Substitutions in a minibinder against a MarR family regulator

A leucine stands out in the binding site on this target, a bacterial MarR family transcriptional regulator. It sits in a loop, between a largely hydrophobic helical surface and a stretch rich in arginine and lysine. The starting design, a helical minibinder of 85 residues, reaches across this whole site. All structures and binding outcomes described here come from computation, not measurement.

Target sequence: MKANLDHDTLAADLALAVGTLIRRMRSAASTDTADLSLTQRSVLTRLEKEGPATAAELARAEGVKPQSMGTIVATLEQMGMIERKAHPSDGRQVVIQLTADGLVRRREAKDAKMSWLSAAMARLPLEEQKTLLAASDIIKRLAEQS

Starting binder sequence: SNDLYDLFKQIMSVELREFLKQLGFSDEEIDKIIEVALKNDDFFDFLLEAMDEFLSSSNSDSSSDKKPKIAKAIENQVKFFAKDQ

Computed backbone of the complex, before any changes:
């Protein structure tokens, strides 16, 4: 059966479908850390990208009170994601950093998203896989329009 | 690029723009936030988590109390990613 295409409906349907897919990919990636707050996630990302920091530095960067950051750090430490270490140039200060296990778990979570997607696509009939490849090319062209 | 996730981010940016409007960001702020998110998967994922948190609480009177907290979190994160990206 053939239907007329409404461009607004097509755009909305595509956005909904992709959003559903992305949320499923994220679910595959975060089974052990699903309940982290936005601030807890932000702290982990900051430590991963900029390296060790004091609790005071993290509190300022995240816009929270030092006491609140202390609680956040304690929770992440209990989970094994971060550890405390003596400051390299001032042994009286303590810095917070990702543990080796914490870094591995974050990398595995990122890899799990793409692994889930690849496996899901591999289960599709070949014709549908080809359709997705063609659609991705079309989307790239749309994105390049000025 | 061979990164299909980048294409998904482009498609999702439409829904993210509407979310950011509901939080009270200006069009100029939204353009900057989306630009940074398209270049940074970690920030894009953060925005999706923020949107999901906002939507999960939107049916209660307490949802208006979450807008300022979520918006502040986004402001802090965009400054972080924009500074060194």
């Amino acid at each position: 059966m053939k239907a007329n295409l409404d461009h607004d409906t097509l755009a909305a349907d595509l956005a909904l479908a992709v959003g559903t897919l992305i949320r499923r990919m994220r679910s595959a990636a975060s089974t052990d850390t699903a309940d982290l707050s936005l601030t807890q996630r932000s702290v982990l990302t900051r430590l991963e990208k900029e390296g060790p920091a004091t609790a005071a530095e993290l509190a300022r960067a995240e816009g929270v009170k030092p006491q609140s950051m202390g609680t956040i750090v304690a929770t992440l430490e209990q989970m094994g994601m971060i550890e405390r270490k003596a400051h390299p140039s001032d042994g009286r200060q303590v810095v917070i950093q990702l543990t080796a296990d914490g870094l591995v778990r974050r990398r595995e979570a990122k890899d799990a998203k793409m692994s889930w997607l690849s496996a899901a696509m591999a289960r599709l009939p070949l014709e549908e896989q080809k359709t997705l490849l063609a659609a991705s090319d079309i989307i790239k062209r749309l994105a390049e329009q000025s | 690029s061979n990164d299909l996730y980048d294409l998904f981010k482009q498609i999702m940016s439409v829904e993210l723009r509407e979310f950011l409007k509901q939080l009270g960001f200006s069009d100029e702020e939204i353009d900057k936030i989306i630009e940074v998110a398209l270049k940074n998967d970690d920030f894009f994922d953060f925005l999706l988590e923020a949107m999901d948190e906002f939507l999960s609480s939107s049916n209660s009177d307490s949802s208006s109390d979450k807008k300022p907290k979520i918006a502040k979190a986004i402001e802090n994160q965009v400054k972080f990613f924009a500074k060194d990206q």

The binder's first helix lies against target Val18, Ile22 and Ile139. Its third helix covers that loop leucine, target Leu38, and presents acidic side chains to the basic residues nearby, while its fourth helix meets target Ser42, Arg46 and Glu62. Each variant is made from and compared with the parent sequence, meaning the best design so far. Substitutions always refer to the binder.

The variant Phe8Tyr + Glu49Tyr + Asp52Tyr + Asp84Asn is predicted to bind worse. In the first helix, Phe8 nestles among target Val18, Leu21, Ile22, Met25 and Leu117, whereas tyrosine keeps only Ile22 and Met25, perhaps because its hydroxyl is hard to bury there. The tyrosines in the third helix give up salt bridges to target Arg41, Arg23 and Arg26. A new hydrogen bond from Asn84 to target Glu50 apparently does not compensate.

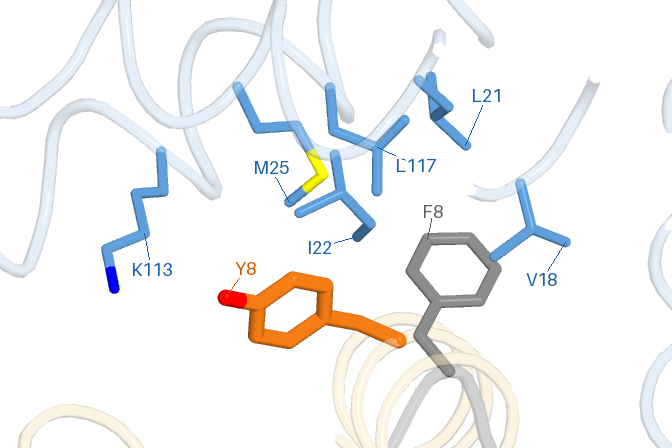
Phe8Tyr beside target Val18, Leu21, Ile22, Met25 and Leu117, with the old side chain in gray, the new one in orange and target residues in blue. Only one of the repeated predictions is pictured each time, with dashes for its possible hydrogen bonds; the text counts only contacts that most of the models share.

With Asp42Phe + Asp45Glu + Leu48Ser + Phe81Leu, the modelled interface deteriorates sharply. The variant cannot be placed reliably, so only the old contacts offer clues. Binder Asp42 pairs with target Lys49 and Lys110, which phenylalanine cannot do, and Asp45 pairs with target Lys113. Serine and leucine also offer less surface where Leu48 meets target Arg26 and Phe81 meets target Thr45 and Lys49.

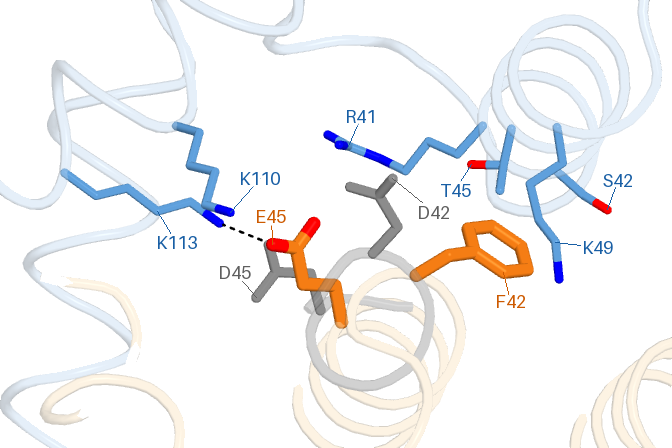
Asp42Phe and Asp45Glu near target Arg41, Thr45, Lys49, Lys110 and Lys113.

Leu4Glu + Gln77Phe is computed to be unfavorable. Leu4 rests on target Met121, but the charged glutamate finds no lasting partner. In the fourth helix, Phe77 lies against target Ser42 and Thr45 yet cannot make glutamine's hydrogen bond to Ser42. Either loss could be responsible.

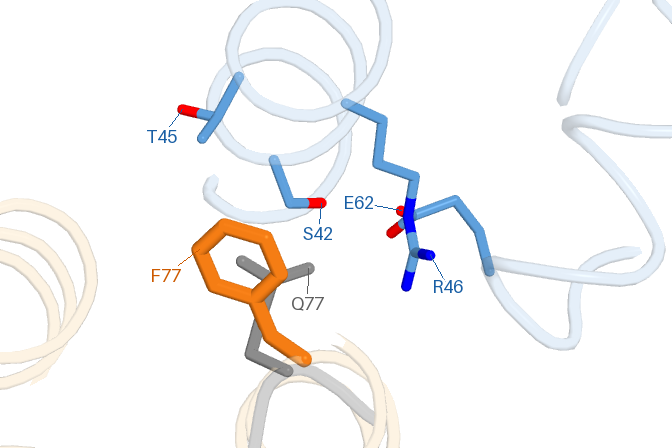
Gln77Phe with target Ser42, Thr45, Arg46 and Glu62.

Glu49Lys + Gln77Lys + Phe80Trp + Asp84Glu is expected to reduce affinity greatly. No dependable binding arrangement emerges. In the parent sequence, Glu49 forms a salt bridge with target Arg41, Gln77 bonds to target Ser42, and Phe80 lies across target Arg46, Lys49 and Glu50. Bringing lysines to this already positive surface plausibly causes repulsion, though the bulkier tryptophan may also contribute.

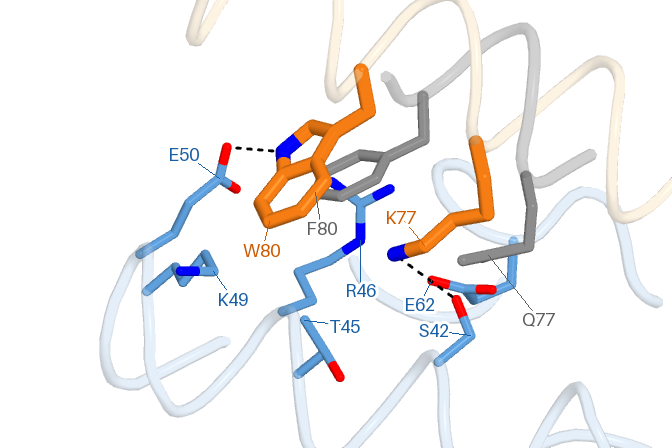
Phe80Trp and Gln77Lys near target Ser42, Thr45, Arg46, Lys49, Glu50 and Glu62.

For Asp52Trp + Asn76Trp, the modelled interface deteriorates. Trp52 touches target Gly19 and Arg23 but forfeits the salt bridges to Arg23 and Arg26. Trp76 leans on target Ala61 and Gly63 in place of asparagine's hydrogen bond to the Glu62 backbone. Extra surface seems a poor exchange for these polar interactions.

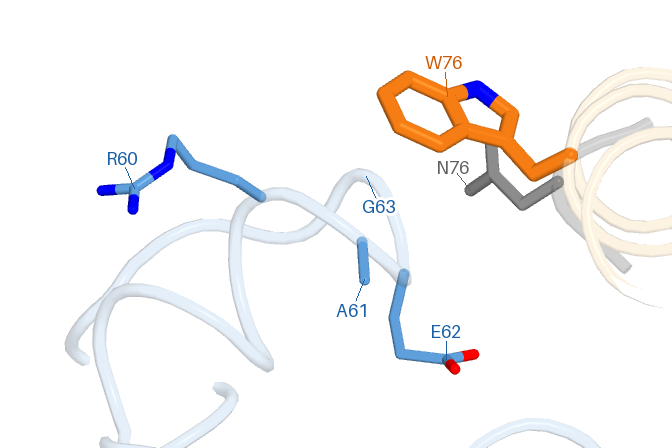
Asn76Trp beside target Arg60, Ala61, Glu62 and Gly63.

The variant Ile11Arg + Leu48Val is predicted to bind far worse. Its position on the target is uncertain. Binder Ile11 normally sits among target Leu14, Ala15, Val18 and Ile139, a nonpolar pocket likely to resist a long, charged side chain. Valine may also fall short of target Arg26, which Leu48 reaches.

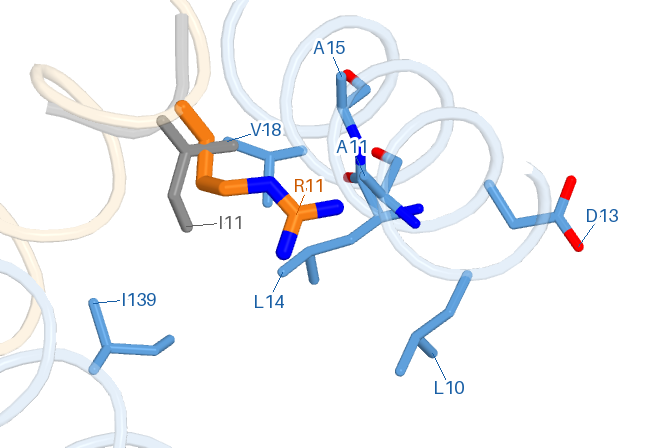
Ile11Arg, laid onto the pose of the parent sequence, with target Leu14, Ala15, Val18 and Ile139.

Leu4Gln + Asn76Tyr is computed to be strongly unfavorable. The model settles on no trustworthy complex. The substitutions put a polar group where leucine meets target Met121 and a large ring where asparagine bonds to the target's Glu62 backbone. Both resemble earlier changes at these positions, but the old contacts do not explain so large a drop.

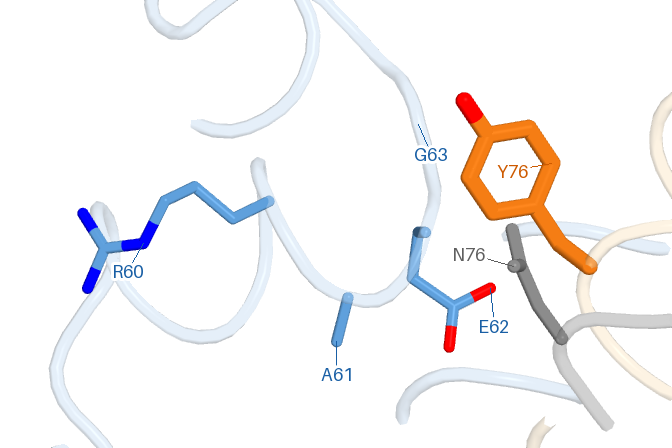
Asn76Tyr next to target Arg60, Ala61, Glu62 and Gly63.

Phe8Met + Lys72Asn is expected to enhance affinity. Met8 retains target Val18, Leu21 and Ile22 while letting go of Met25 and Leu117. Asn72 only grazes target Glu62 and Gly63, where lysine has no stable contact. The contacts do not reveal the source of the gain, although a flexible methionine may fit more easily than a ring, and losing a positive charge may help near a basic target. This variant becomes the parent sequence.

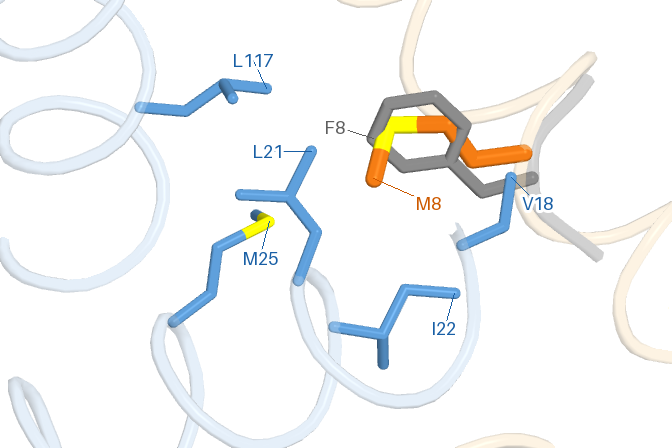
Phe8Met among target Val18, Leu21, Ile22, Met25 and Leu117.

The pair Asp42Glu + Asn76Ser is predicted to bind worse. The longer Glu42 keeps the salt bridge to target Lys110 and trades Lys49 for Arg106, while staying close to the like-charged Glu48. Ser76 exchanges the bond to the target's Glu62 backbone for bonds to Arg46 and the Ala61 backbone. These reasonable-looking contacts leave the decline unexplained.

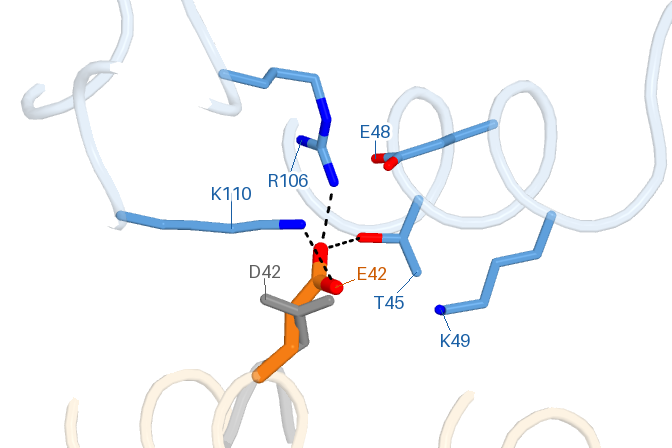
Asp42Glu with target Thr45, Glu48, Lys49, Arg106 and Lys110.

With Met8Ile + Ala50Gln, affinity is expected to fall steeply. No convincing placement is found. Isoleucine branches close to the backbone and may not follow methionine's path between target Val18, Leu21 and Ile22. Alternatively, glutamine may crowd target Leu38, which lies directly against the small binder Ala50.

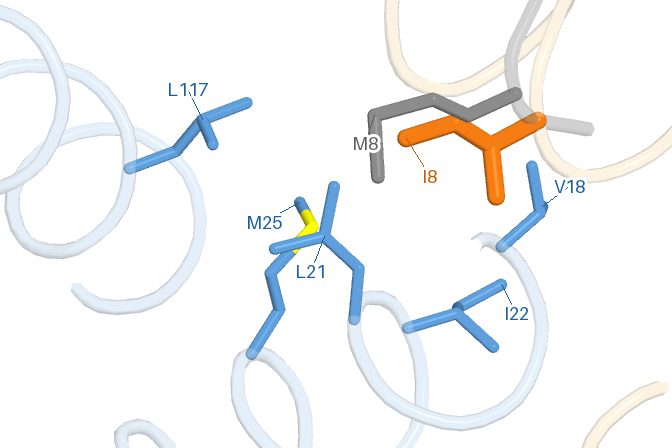
Met8Ile near target Val18, Leu21, Ile22, Met25 and Leu117.

Glu49Met + Gln77Asp is computed to be roughly neutral. In the current parent sequence, Glu49 touches target Arg26 and Arg41 and forms a salt bridge with Arg26. Methionine keeps the packing without the charge pairing. Asp77 still bonds to target Ser42 and gains a salt bridge to Arg46, but sits near the negative Glu62. Gains and losses may cancel, and the parent sequence is retained.

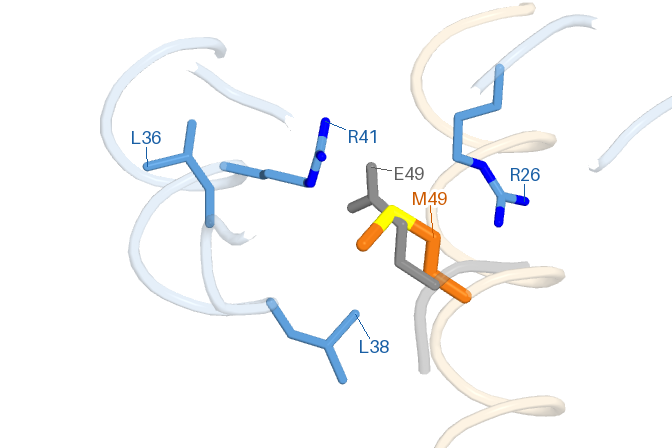
Glu49Met beside target Arg26, Leu36, Leu38 and Arg41.

On making Leu7Thr + Glu49Gln, the modelled interface improves. Thr7 keeps target Ile139 and releases Ser136 and Lys140, and Lys140 now pairs with binder Asp3. Gln49 gives up the salt bridge to target Arg26, but lies against Leu38 and hydrogen bonds to Arg41 and the Leu36 backbone. An amide can both donate and accept hydrogen bonds, which may suit a spot where a loop meets an arginine. Both substitutions are carried forward, their separate effects unknown.

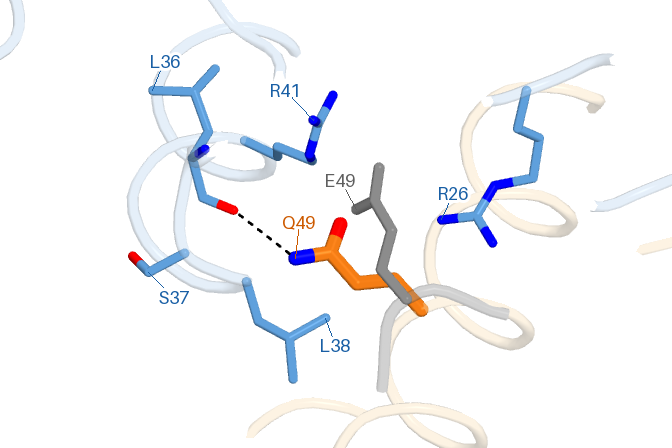
Glu49Gln with target Arg26, Leu36, Ser37, Leu38 and Arg41.

Leu4Met + Glu15Arg is predicted to bind about as well as the parent sequence. Met4 preserves the nonpolar contact with target Met121 and extends to Leu132. Binder Glu15 no longer has a steady partner at this stage, so reversing its charge may cost little, and arginine simply rests on target Ala15. Neither change is kept.

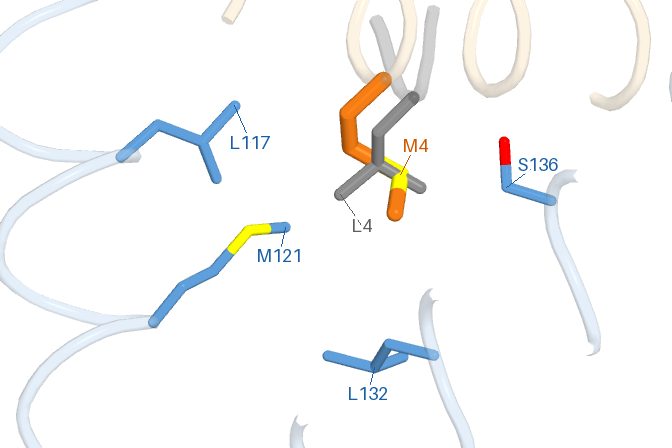
Leu4Met near target Leu117, Met121, Leu132 and Ser136.

For Tyr5Asp + Leu48Trp, the computed outcome is very unfavorable. Binder Tyr5 covers target Met25 and Met114 and hydrogen bonds to Lys113, all of which aspartate abandons. Neighboring binder residues also slip, Met8 from target Val18 and Thr7 from target Ile139. Trp48 adds target Ile22 to its contact with Arg26, so the loosened first helix is the likelier cause, though tryptophan is not tested alone.

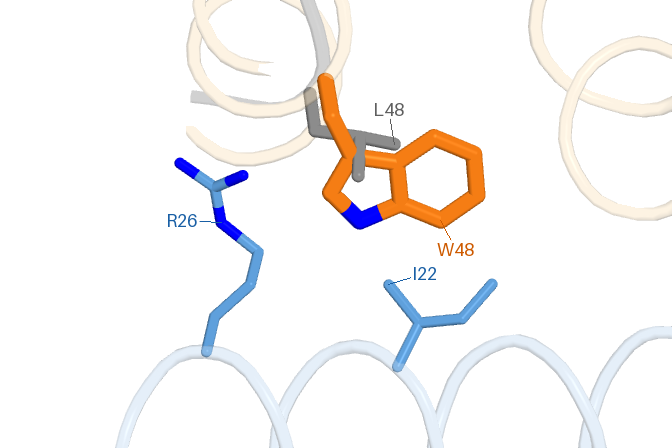
Leu48Trp against target Ile22 and Arg26.

Thr7Ala + Ile11Val + Leu48Phe + Asn76Ser is predicted to bind better. Despite being smaller, Ala7 adds target Ser136 to Ile139, and Val11 adds target Ala15 to Leu14, Val18 and Ile139, suggesting that the first helix seats more closely. Phe48 spreads over target Gly19, Ile22, Arg23 and Arg26, where leucine reaches only Arg26. Ser76 hydrogen bonds to target Arg46 and Glu62. The same serine appears in an earlier unfavorable pair, a reminder that no single member of a group can take the credit. All these substitutions enter the parent sequence.

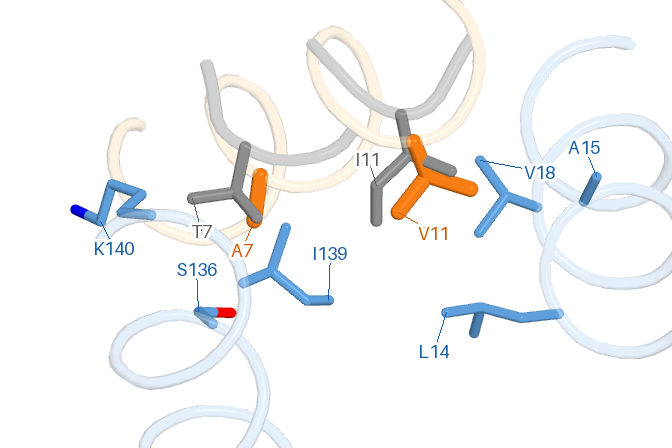
Ile11Val and Thr7Ala with target Leu14, Ala15, Val18, Ser136, Ile139 and Lys140.

Glu53Asp + Lys66Gln is expected to leave affinity essentially unchanged. The shorter Asp53 only brushes target Leu38, on which glutamate rests, and binder position 66 makes no lasting contact with either side chain. The parent sequence stays as it is.

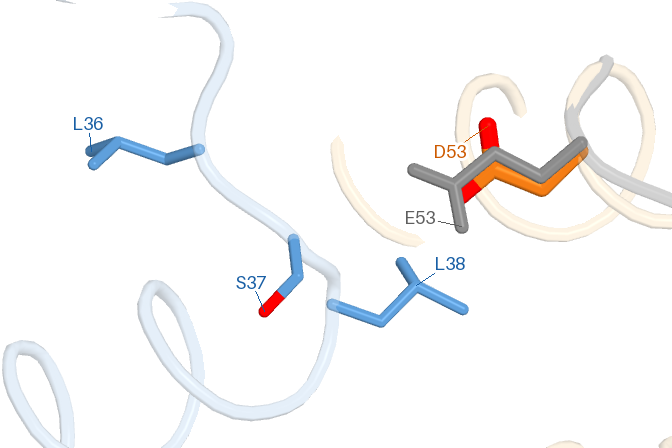
Glu53Asp beside target Leu36, Ser37 and Leu38.

The best design overall differs from the start by Leu7Ala + Phe8Met + Ile11Val + Leu48Phe + Glu49Gln + Lys72Asn + Asn76Ser. It is predicted to bind far better than the starting design, and its interface is modelled with confidence.

Final binder sequence: SNDLYDAMKQVMSVELREFLKQLGFSDEEIDKIIEVALKNDDFFDFLFQAMDEFLSSSNSDSSSDKKPKIANAIESQVKFFAKDQ

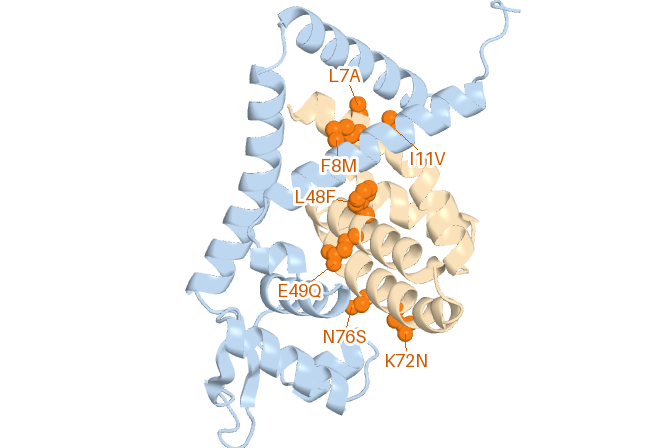
The whole final complex, with the target in pale blue, the binder in pale orange and the side chains that differ from the start as orange spheres.

Against the target's hydrophobic surface, the predictions favor a nonpolar first helix. This means leucine or methionine at binder position 4, tyrosine at 5, methionine at 8, and compact residues at 7 and 11, facing target Val18, Ile22, Met25, Met121 and Ile139. In the third helix, they favor phenylalanine at 48 across target Ile22 and Arg26, with glutamine at 49 and alanine at 50 beside target Leu38. Aspartates at 42, 45 and 52 pair with the target's lysines and arginines. In the fourth helix, the favored design has small or moderate polar residues at 76 and 77, bonding to target Arg46, Glu62 and Ser42, and phenylalanines at 80 and 81 over target Arg46, Lys49 and Thr45.

Because every variant combines substitutions, the warnings are inferences too. The predictions argue against charge at binder positions 4, 5 and 11, lysines at 49 and 77, aromatic rings in place of Asp42, Asp52 or Asn76, and a side chain smaller than leucine at 48.